Q: What surface does this minibinder cover on its target, the Rhodobacterales protein required for attachment to host cells?

Target: MKPVRTLVLIANEKEARLLMNDGAGKGLAELSHFDKATETRYADTPGRSQAAPGAARHGYERPTSEREQNREAFARDVLKITGDAWAAGGYDRFVLSAPPAMLGALRDAMPADLGHALAFDLNKDLLGVAVADLPRHFEDVIVF

Starting binder: MEGLSKEELEALAEEYTKELKKKTKEEYELLENRDDPENRKKYDEVKKEIQEINKKRSEVLKALQ

Predicted structure:
């Protein structure tokens, strides 16, 4: 009898944790933790003085559109790492938790293999929850 | 969305969530016993149901956003 192996993704718009359960009684083990709050790089400085200074007006920027683009970009980054782990790990099920807007972005960008594997999702931001406390949030879908 | 009120959408989301939890429990049990060929056939059917429920639930949850 082979254990049921579950890949678990916990994400919000700023952070993600990828974890796994290797069967009953094994709890959760963290595979990776990554974070969008990594400093926005200053662009390399060459050419700043050669820029067109008269282009003082880039006009109006829309914070909502930029926020949405950043969310979508982070979702794609998270899903790439998750998909690589899924392909390599021999998992049977995938489970996901994220707040509403991020969950939507993740589902919209999800590759077909992860989407087919998705057993359940939670509409919660669990990044603040210690690993030891995570299992109770998934009691309906994972045997720890 | 298709003329459904917020209350109707919330009721649908709740119903799909209940169905999904029931089916994911069935899926887990079939996976634990996957050596039985009959369970593998049932697993394929249950997995298709989960995918359909996930799709419908996702649409309702988006409409509530």
């Amino acid at each position: 009898m082979k254990p049921v192996r579950t890949l678990v993704l916990i994400a919000n718009e700023k952070e993600a944790r990828l974890l796994m359960n290797d069967g009953a009684g094994k709890g959760l083990a963290e595979l990776s933790h990554f974070d969008k709050a990594t400093e926005t790089r200053y662009a390399d400085t060459p050419g700043r003085s050669q820029a067109a200074p008269g282009a003082a007006r880039h006009g109006y920027e829309r914070p909502t559109s930029e926020r949405e683009q950043n969310r979508e970009a982070f979702a794609r980054d998270v899903l790439k790492i998750t998909g690589d782990a899924w392909a390599a790990g021999g998992y049977d099920r995938f489970v996901l938790s994220a707040p509403p807007a991020m969950l939507g972005a993740l589902r919209d960008a999800m590759p077909a293999d992860l989407g087919h594997a998705l057993a359940f999702d939670l509409n919660k931001d669990l990044l603040g929850v210690a690993v030891a406390d995570l299992p109770r949030h998934f009691e309906d879908v994972i045997v720890f | 969305m298709e003329g459904l009120s917020k209350e109707e959408l919330e009721a649908l989301a709740e119903e799909y969530t209940k169905e999904l939890k029931k089916k994911t429990k069935e899926e887990y049990e079939l996976l634990e016993n996957r050596d039985d060929p009959e369970n593998r056939k049932k697993y394929d059917e249950v997995k298709k149901e989960i995918q359909e429920i996930n799709k419908k639930r996702s649409e309702v949850l988006k409409a509530l956003q």

A: Its two helices lie across a largely hydrophobic patch formed by target Ala119, Phe120 and Val141. Around it sit exposed backbone groups and the target's charged Asp92, Arg93, Arg107, Asp121 and Asp140. The structures are computed, so every effect on binding is a prediction rather than a measurement.

Q: How does a binder with Leu31 to Ile and Asp35 to Val fare?

A: Leu31, in the first helix, rests against target Val4, Asp92 and Arg93, while loop residue Asp35 grazes target Met1. Predicted affinity decreases sharply. The mutant cannot be placed reliably, so contacts offer no explanation.

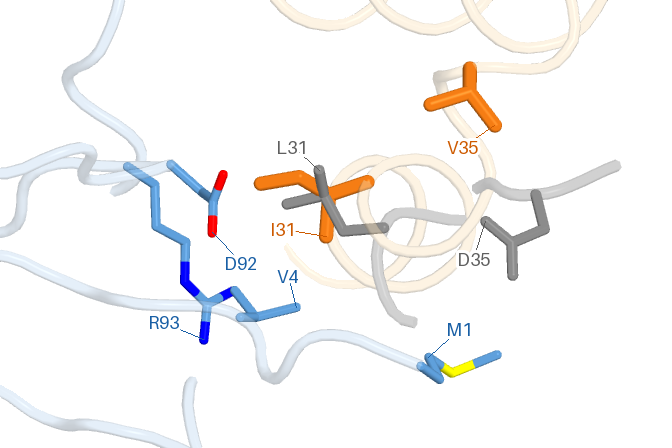
Leu31 to Ile and Asp35 to Val near target Met1, Val4, Asp92 and Arg93, with old side chains gray, new ones orange and target residues blue. In every panel, a dashed line is a polar contact in that particular model; a bond that most other predictions lack is treated as absent in the text.

Q: What about Thr24 to Val?

A: In the first helix, Thr24 touches target Ala119 and Val141 and makes a backbone hydrogen bond to target Arg93. The edit is predicted to improve binding greatly, giving the best design so far. Valine loses that bond but also reaches target Ile142, and binder Lys25 bonds to target Asp140's backbone. Trading a hydroxyl for a methyl probably suits this greasy patch, even though binder Glu27 loses its salt bridge to target Arg93.

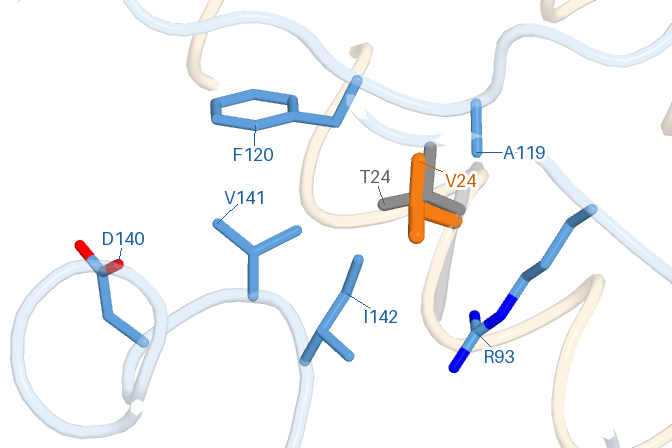
Thr24 to Val beside target Arg93, Ala119, Val141 and Ile142.

Q: Building on that, what do Asp35 to Tyr and Leu61 to Val do?

A: Asp35 only brushes target Met1, and Leu61, in the second helix, has no lasting partner. The pair is predicted to be strongly deleterious. Tyr35 makes no stable contact and Val61 skims target Asn123, changes too small to explain the loss.

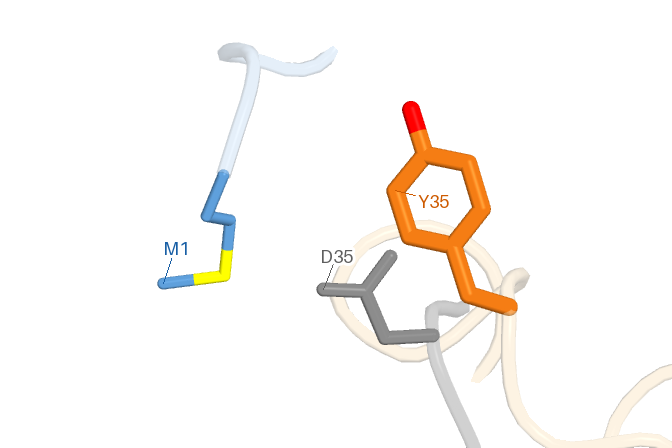
Asp35 to Tyr near target Met1.

Q: And Lys21 to Tyr with Lys47 to Leu?

A: Lys21 lies along target Phe120 and Val141 and forms a salt bridge with target Asp140; Lys47 grazes target His116. Predicted affinity decreases substantially. Leu47 keeps that light touch, while Tyr21 still meets Asp140 and Val141 but loses the bridge. The missing charge pair may matter, though neither edit is isolated.

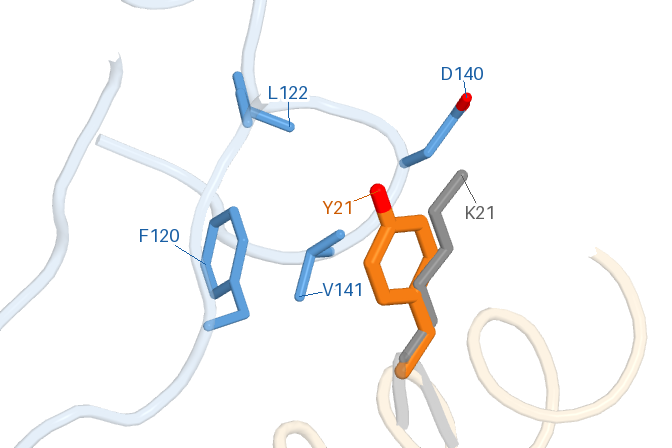
Lys21 to Tyr beside target Phe120, Asp140 and Val141.

Q: What happens with Arg34 to Asn and Lys47 to His?

A: From the loop, Arg34 pairs with target Asp92 and bonds to target Lys2's backbone; Lys47 just reaches target His116. The mutant is predicted to impair binding severely. His47 bonds to the His116 backbone, but the shorter, uncharged Asn34 lets go of the target, plausibly removing an anchor.

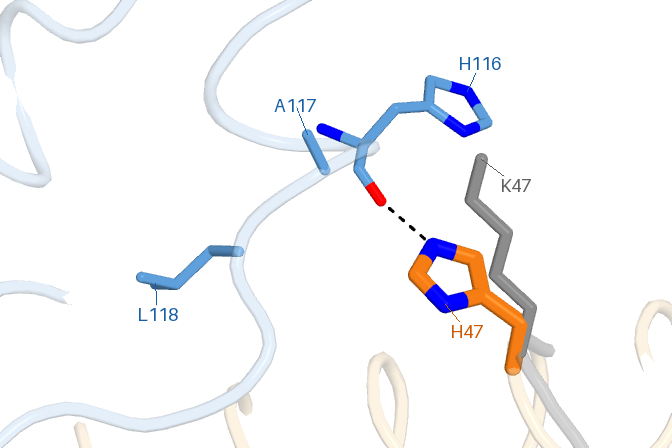
Lys47 to His near target His116, Ala117 and Leu118.

Q: How about Gln51 to Met and Leu61 to Gln, both in the second helix?

A: Gln51 touches target His116 and bonds to its backbone, while Leu61 is unengaged. Predicted affinity increases, making this the best design so far. Met51 leans on His116, Gln61 hydrogen-bonds to target Arg107, and binder Lys47 gains a bond to target Leu118's backbone. A polar partner for Arg107 may help, but either edit could be responsible.

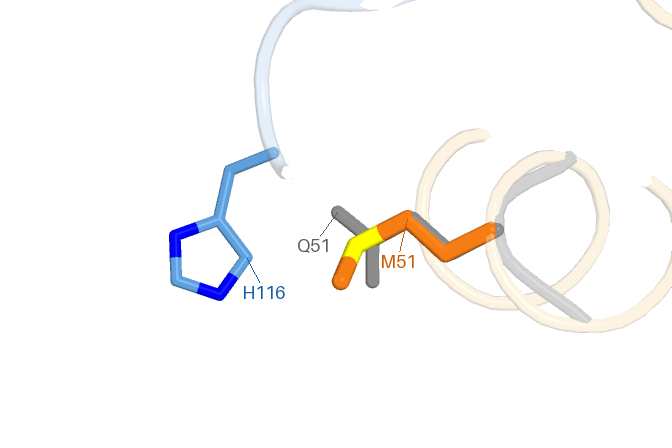
Gln51 to Met beside target His116.

Q: What comes of Val24 to Thr, Arg57 to Lys and Gln61 to Arg?

A: Val24 sits in the hydrophobic patch, Arg57 holds target Asp121 by both side chain and backbone, and Gln61 bonds to target Arg107. The combination is predicted to be deleterious. Lys57 and Arg61 both form salt bridges with Asp121, but the backbone bond disappears and Thr24 retains only target Ala119. That fits a nonpolar preference at binder position 24.

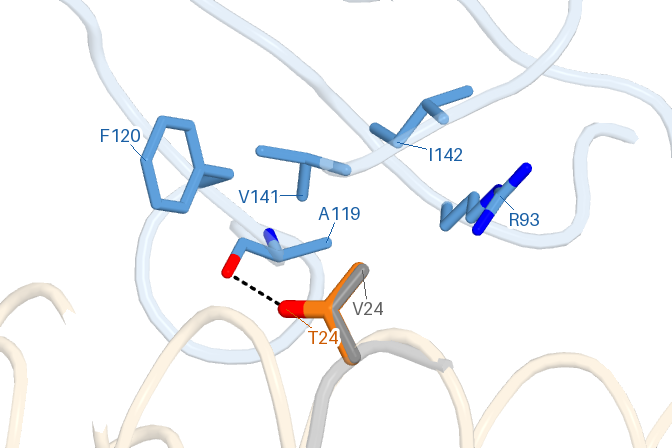
Val24 to Thr among target Ala119, Phe120, Val141 and Ile142.

Q: And Lys25 to Arg, Ile50 to Phe and Arg57 to Met?

A: The original residues engage target Asp140, Ala119 and Asp121, respectively. A large decrease in predicted affinity follows. Phe50 still meets Ala119, but Arg25 loses the backbone bond and Met57 disengages. Losing these polar links probably contributes, as may binder Leu20 and Lys21 slipping off target Phe120.

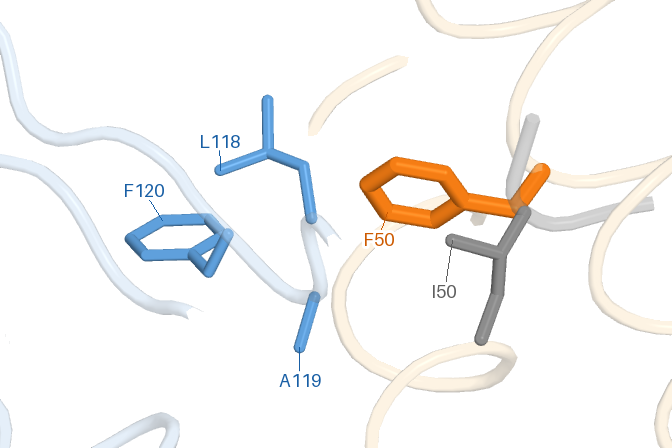
Ile50 to Phe near target Leu118, Ala119 and Phe120.

Q: What do Lys6 to Arg and Glu32 to Gln do?

A: Both sit in the first helix, Lys6 without a steady partner and Glu32 brushing target Val4. The pair is predicted to be neutral and is not kept. Arg6 stays unengaged, while Gln32 touches target Met1 and bonds backbone to backbone with target Lys2. Binder Asp35 gains a salt bridge to Lys2 as binder Arg34 loses its bond there, perhaps an even trade.

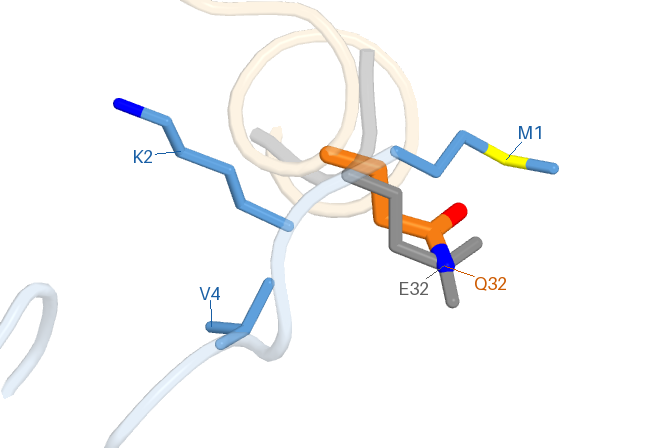
Glu32 to Gln near target Met1, Lys2 and Val4.

Q: And Glu32 to Gln alone?

A: Starting from the same faint contact with target Val4, predicted affinity is essentially unchanged, and Glu32 stays. Gln32 again meets target Met1 while binder Arg34 loses its bond to target Lys2. The negative charge here seems dispensable.

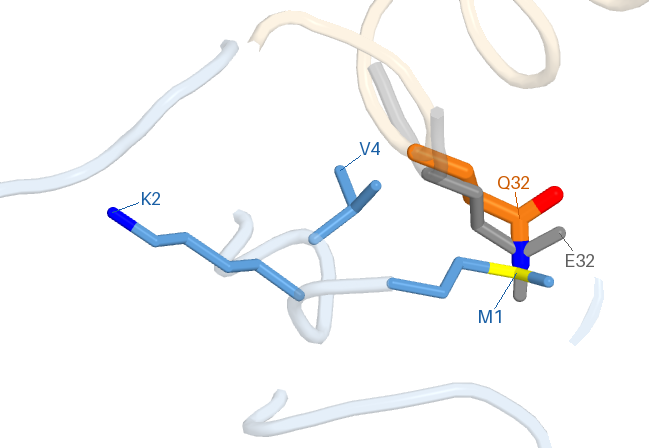
Glu32 to Gln alone, with target Met1, Lys2 and Val4.

Q: What about Lys21 to Tyr, Val24 to Ser and Arg57 to Asn?

A: Lys21 and Arg57 pair with target Asp140 and Asp121, and Val24 covers the hydrophobic patch. The edits are predicted to impair binding greatly. Both salt bridges vanish, and Ser24 leaves the patch to hydrogen-bond with target Arg93. New contacts around Arg93 apparently cannot repay those losses.

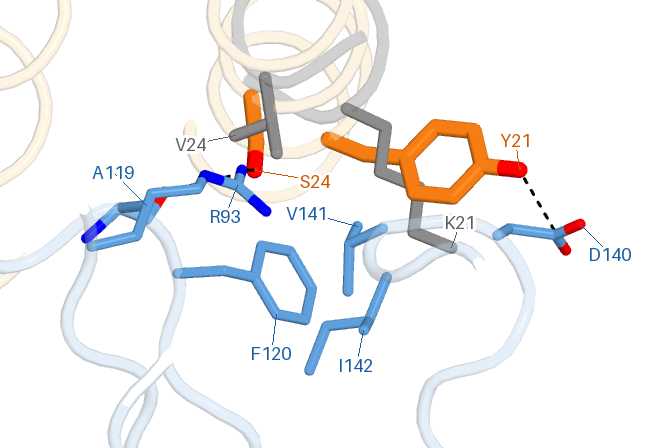
Val24 to Ser and Lys21 to Tyr near target Arg93, Phe120, Asp140 and Val141.

Q: How do Met51 to Phe, Ser58 to Asp and Gln65 to Ser fare?

A: Met51 touches target His116, Ser58 bonds to target Arg107, and the terminal Gln65 bonds to target Pro100's backbone. The mutant is predicted to be neutral and is set aside. Phe51 extends to target Gly115, and Ser65 loses contact. Asp58 forms a salt bridge with Arg107 but also approaches negatively charged target Asp108, so gains and costs may cancel.

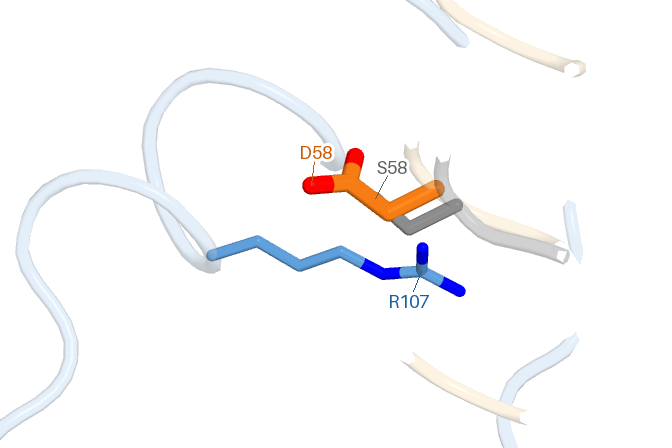
Ser58 to Asp beside target Arg107.

Q: What does Tyr43 to Glu do?

A: Tyr43, in the second helix, lightly touches target Asp92. Predicted affinity decreases. Glu43 has no stable partner, and binder Arg34 loses its bonds to the backbone of target Lys2 and Pro3, suggesting an indirect effect on how the loop sits.

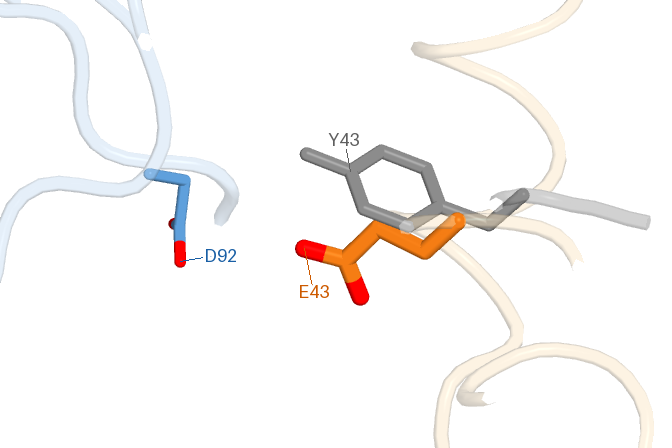
Tyr43 to Glu near target Asp92.

Q: And Lys6 to Arg, Asn54 to His and Ser58 to Ala?

A: Lys6 is unengaged, Asn54 bonds to target Leu118's backbone, and Ser58 bonds to target Arg107. The set is predicted to be beneficial and becomes the best design so far. His54 bonds to the backbone of target Leu118 and Ala119 and nestles against target Leu118 and Phe120. Ala58 still touches Arg107, while Arg6 remains free. Histidine's polar ring is a plausible source of the gain, though no mutant isolates it.

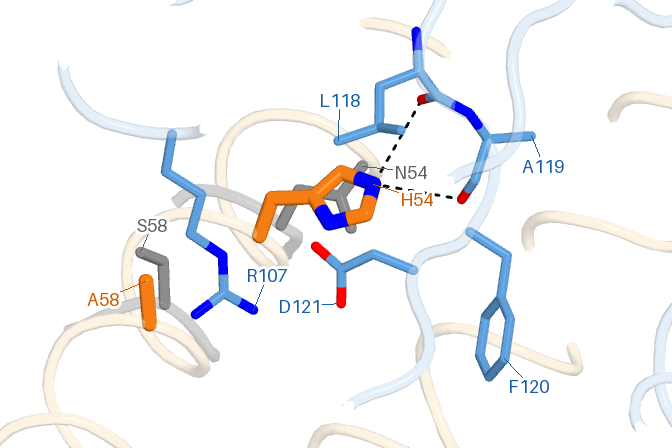
Asn54 to His and Ser58 to Ala near target Arg107, Leu118, Ala119 and Phe120.

Q: What happens with Leu20 to Ile, Glu27 to Val and Asp35 to Arg?

A: Leu20 rests on target Phe120, Glu27 skims target Arg93 and Ala119, and Asp35 grazes target Lys2. Predicted affinity decreases steeply. No dependable bound arrangement emerges, leaving the cause open.

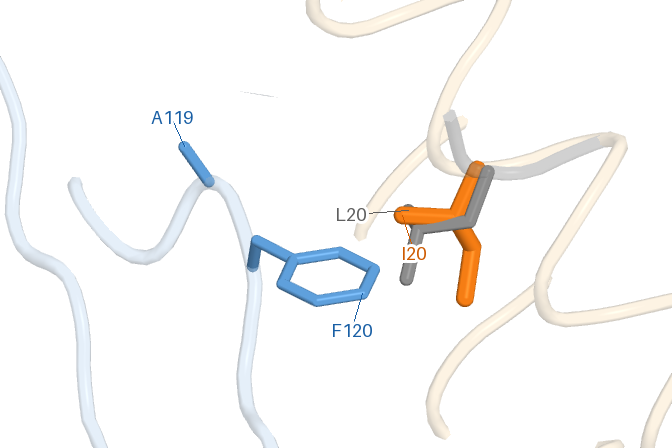
Leu20 to Ile near target Ala119 and Phe120, with the mutant overlaid on the earlier pose.

Q: What about Lys47 to Glu?

A: From the second helix, Lys47 bonds to the backbone of target His116 and Leu118. Reversing its charge is predicted to be highly deleterious. The binder shifts, with Glu47 touching target Val4 and pairing with target Arg93. Glutamate cannot donate hydrogen bonds to backbone carbonyls, which may undermine the original placement.

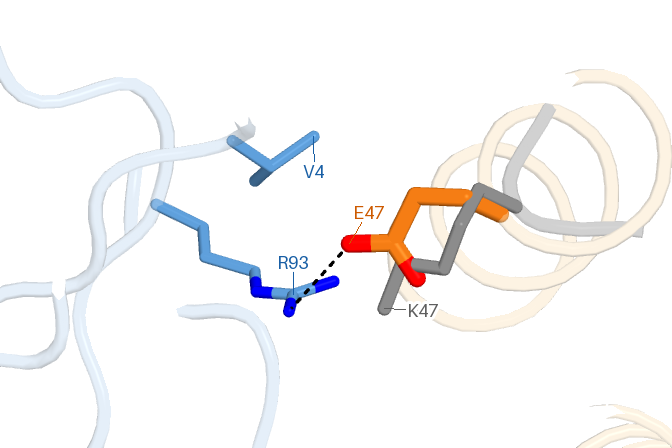
Lys47 to Glu near target Val4 and Arg93, with the old binder overlaid on the new pose.

Q: And Lys21 to Arg, Tyr28 to Arg and Glu32 to Asn?

A: Lys21 bridges to target Asp140, Tyr28 lies against target Val4 and Arg93, and Glu32 meets target Met1. The mutant is predicted to impair binding heavily. The binder sits differently: Arg21 touches Asp140 without a salt bridge, Arg28 reaches target Glu139 and Val143, and Asn32 disengages. Positive charge alone apparently does not secure the bridge, though the edits' effects cannot be separated.

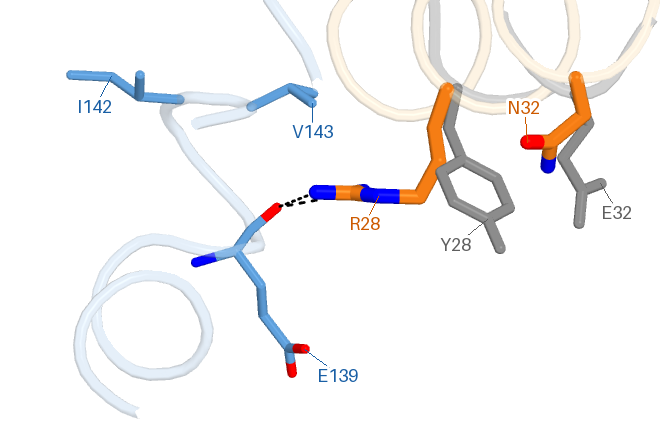
Tyr28 to Arg and Glu32 to Asn with target Glu139, Ile142 and Val143, the old binder overlaid on the new pose.

Q: Which design is best overall?

A: The one carrying Lys6 to Arg, Thr24 to Val, Gln51 to Met, Asn54 to His, Ser58 to Ala and Leu61 to Gln. Its predicted affinity is far above the starting binder's, and its interface is modeled with confidence.

Final binder: MEGLSREELEALAEEYTKELKKKVKEEYELLENRDDPENRKKYDEVKKEIMEIHKKRAEVQKALQ

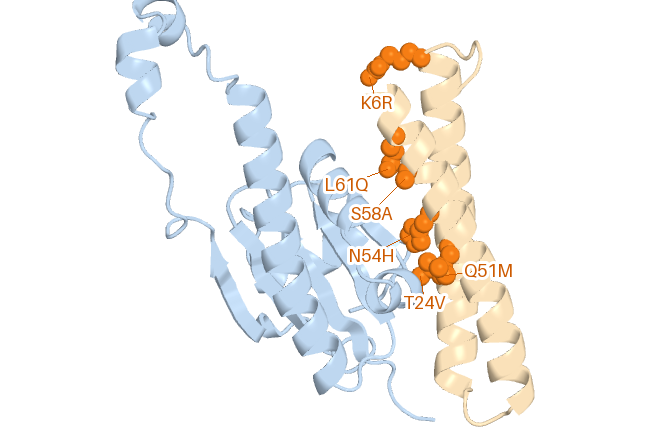
The final complex, with the target pale blue, the binder pale orange and changed side chains as orange spheres.

Q: What does this target want from a binder?

A: Most clearly, the predictions favor nonpolar valine at binder position 24, against target Ala119, Phe120, Val141 and Ile142, with binder Leu20 also covering Phe120. Around that center, they favor binder Lys21, Arg34 and Arg57 pairing with target Asp140, Asp92 and Asp121, and hydrogen-bonding side chains, binder Lys47 and His54, along the target backbone from His116 to Ala119. Binder Met51 and Gln61 extend the interface to target His116 and Arg107. Most of these preferences are inferred from combined edits.

The predictions disfavor a hydroxyl at binder position 24, glutamate at 43 or 47, and combinations that break those three salt bridges. They also suggest caution with lightly touching residues such as binder Asp35 and Tyr43, since little contact does not make a position safe to change.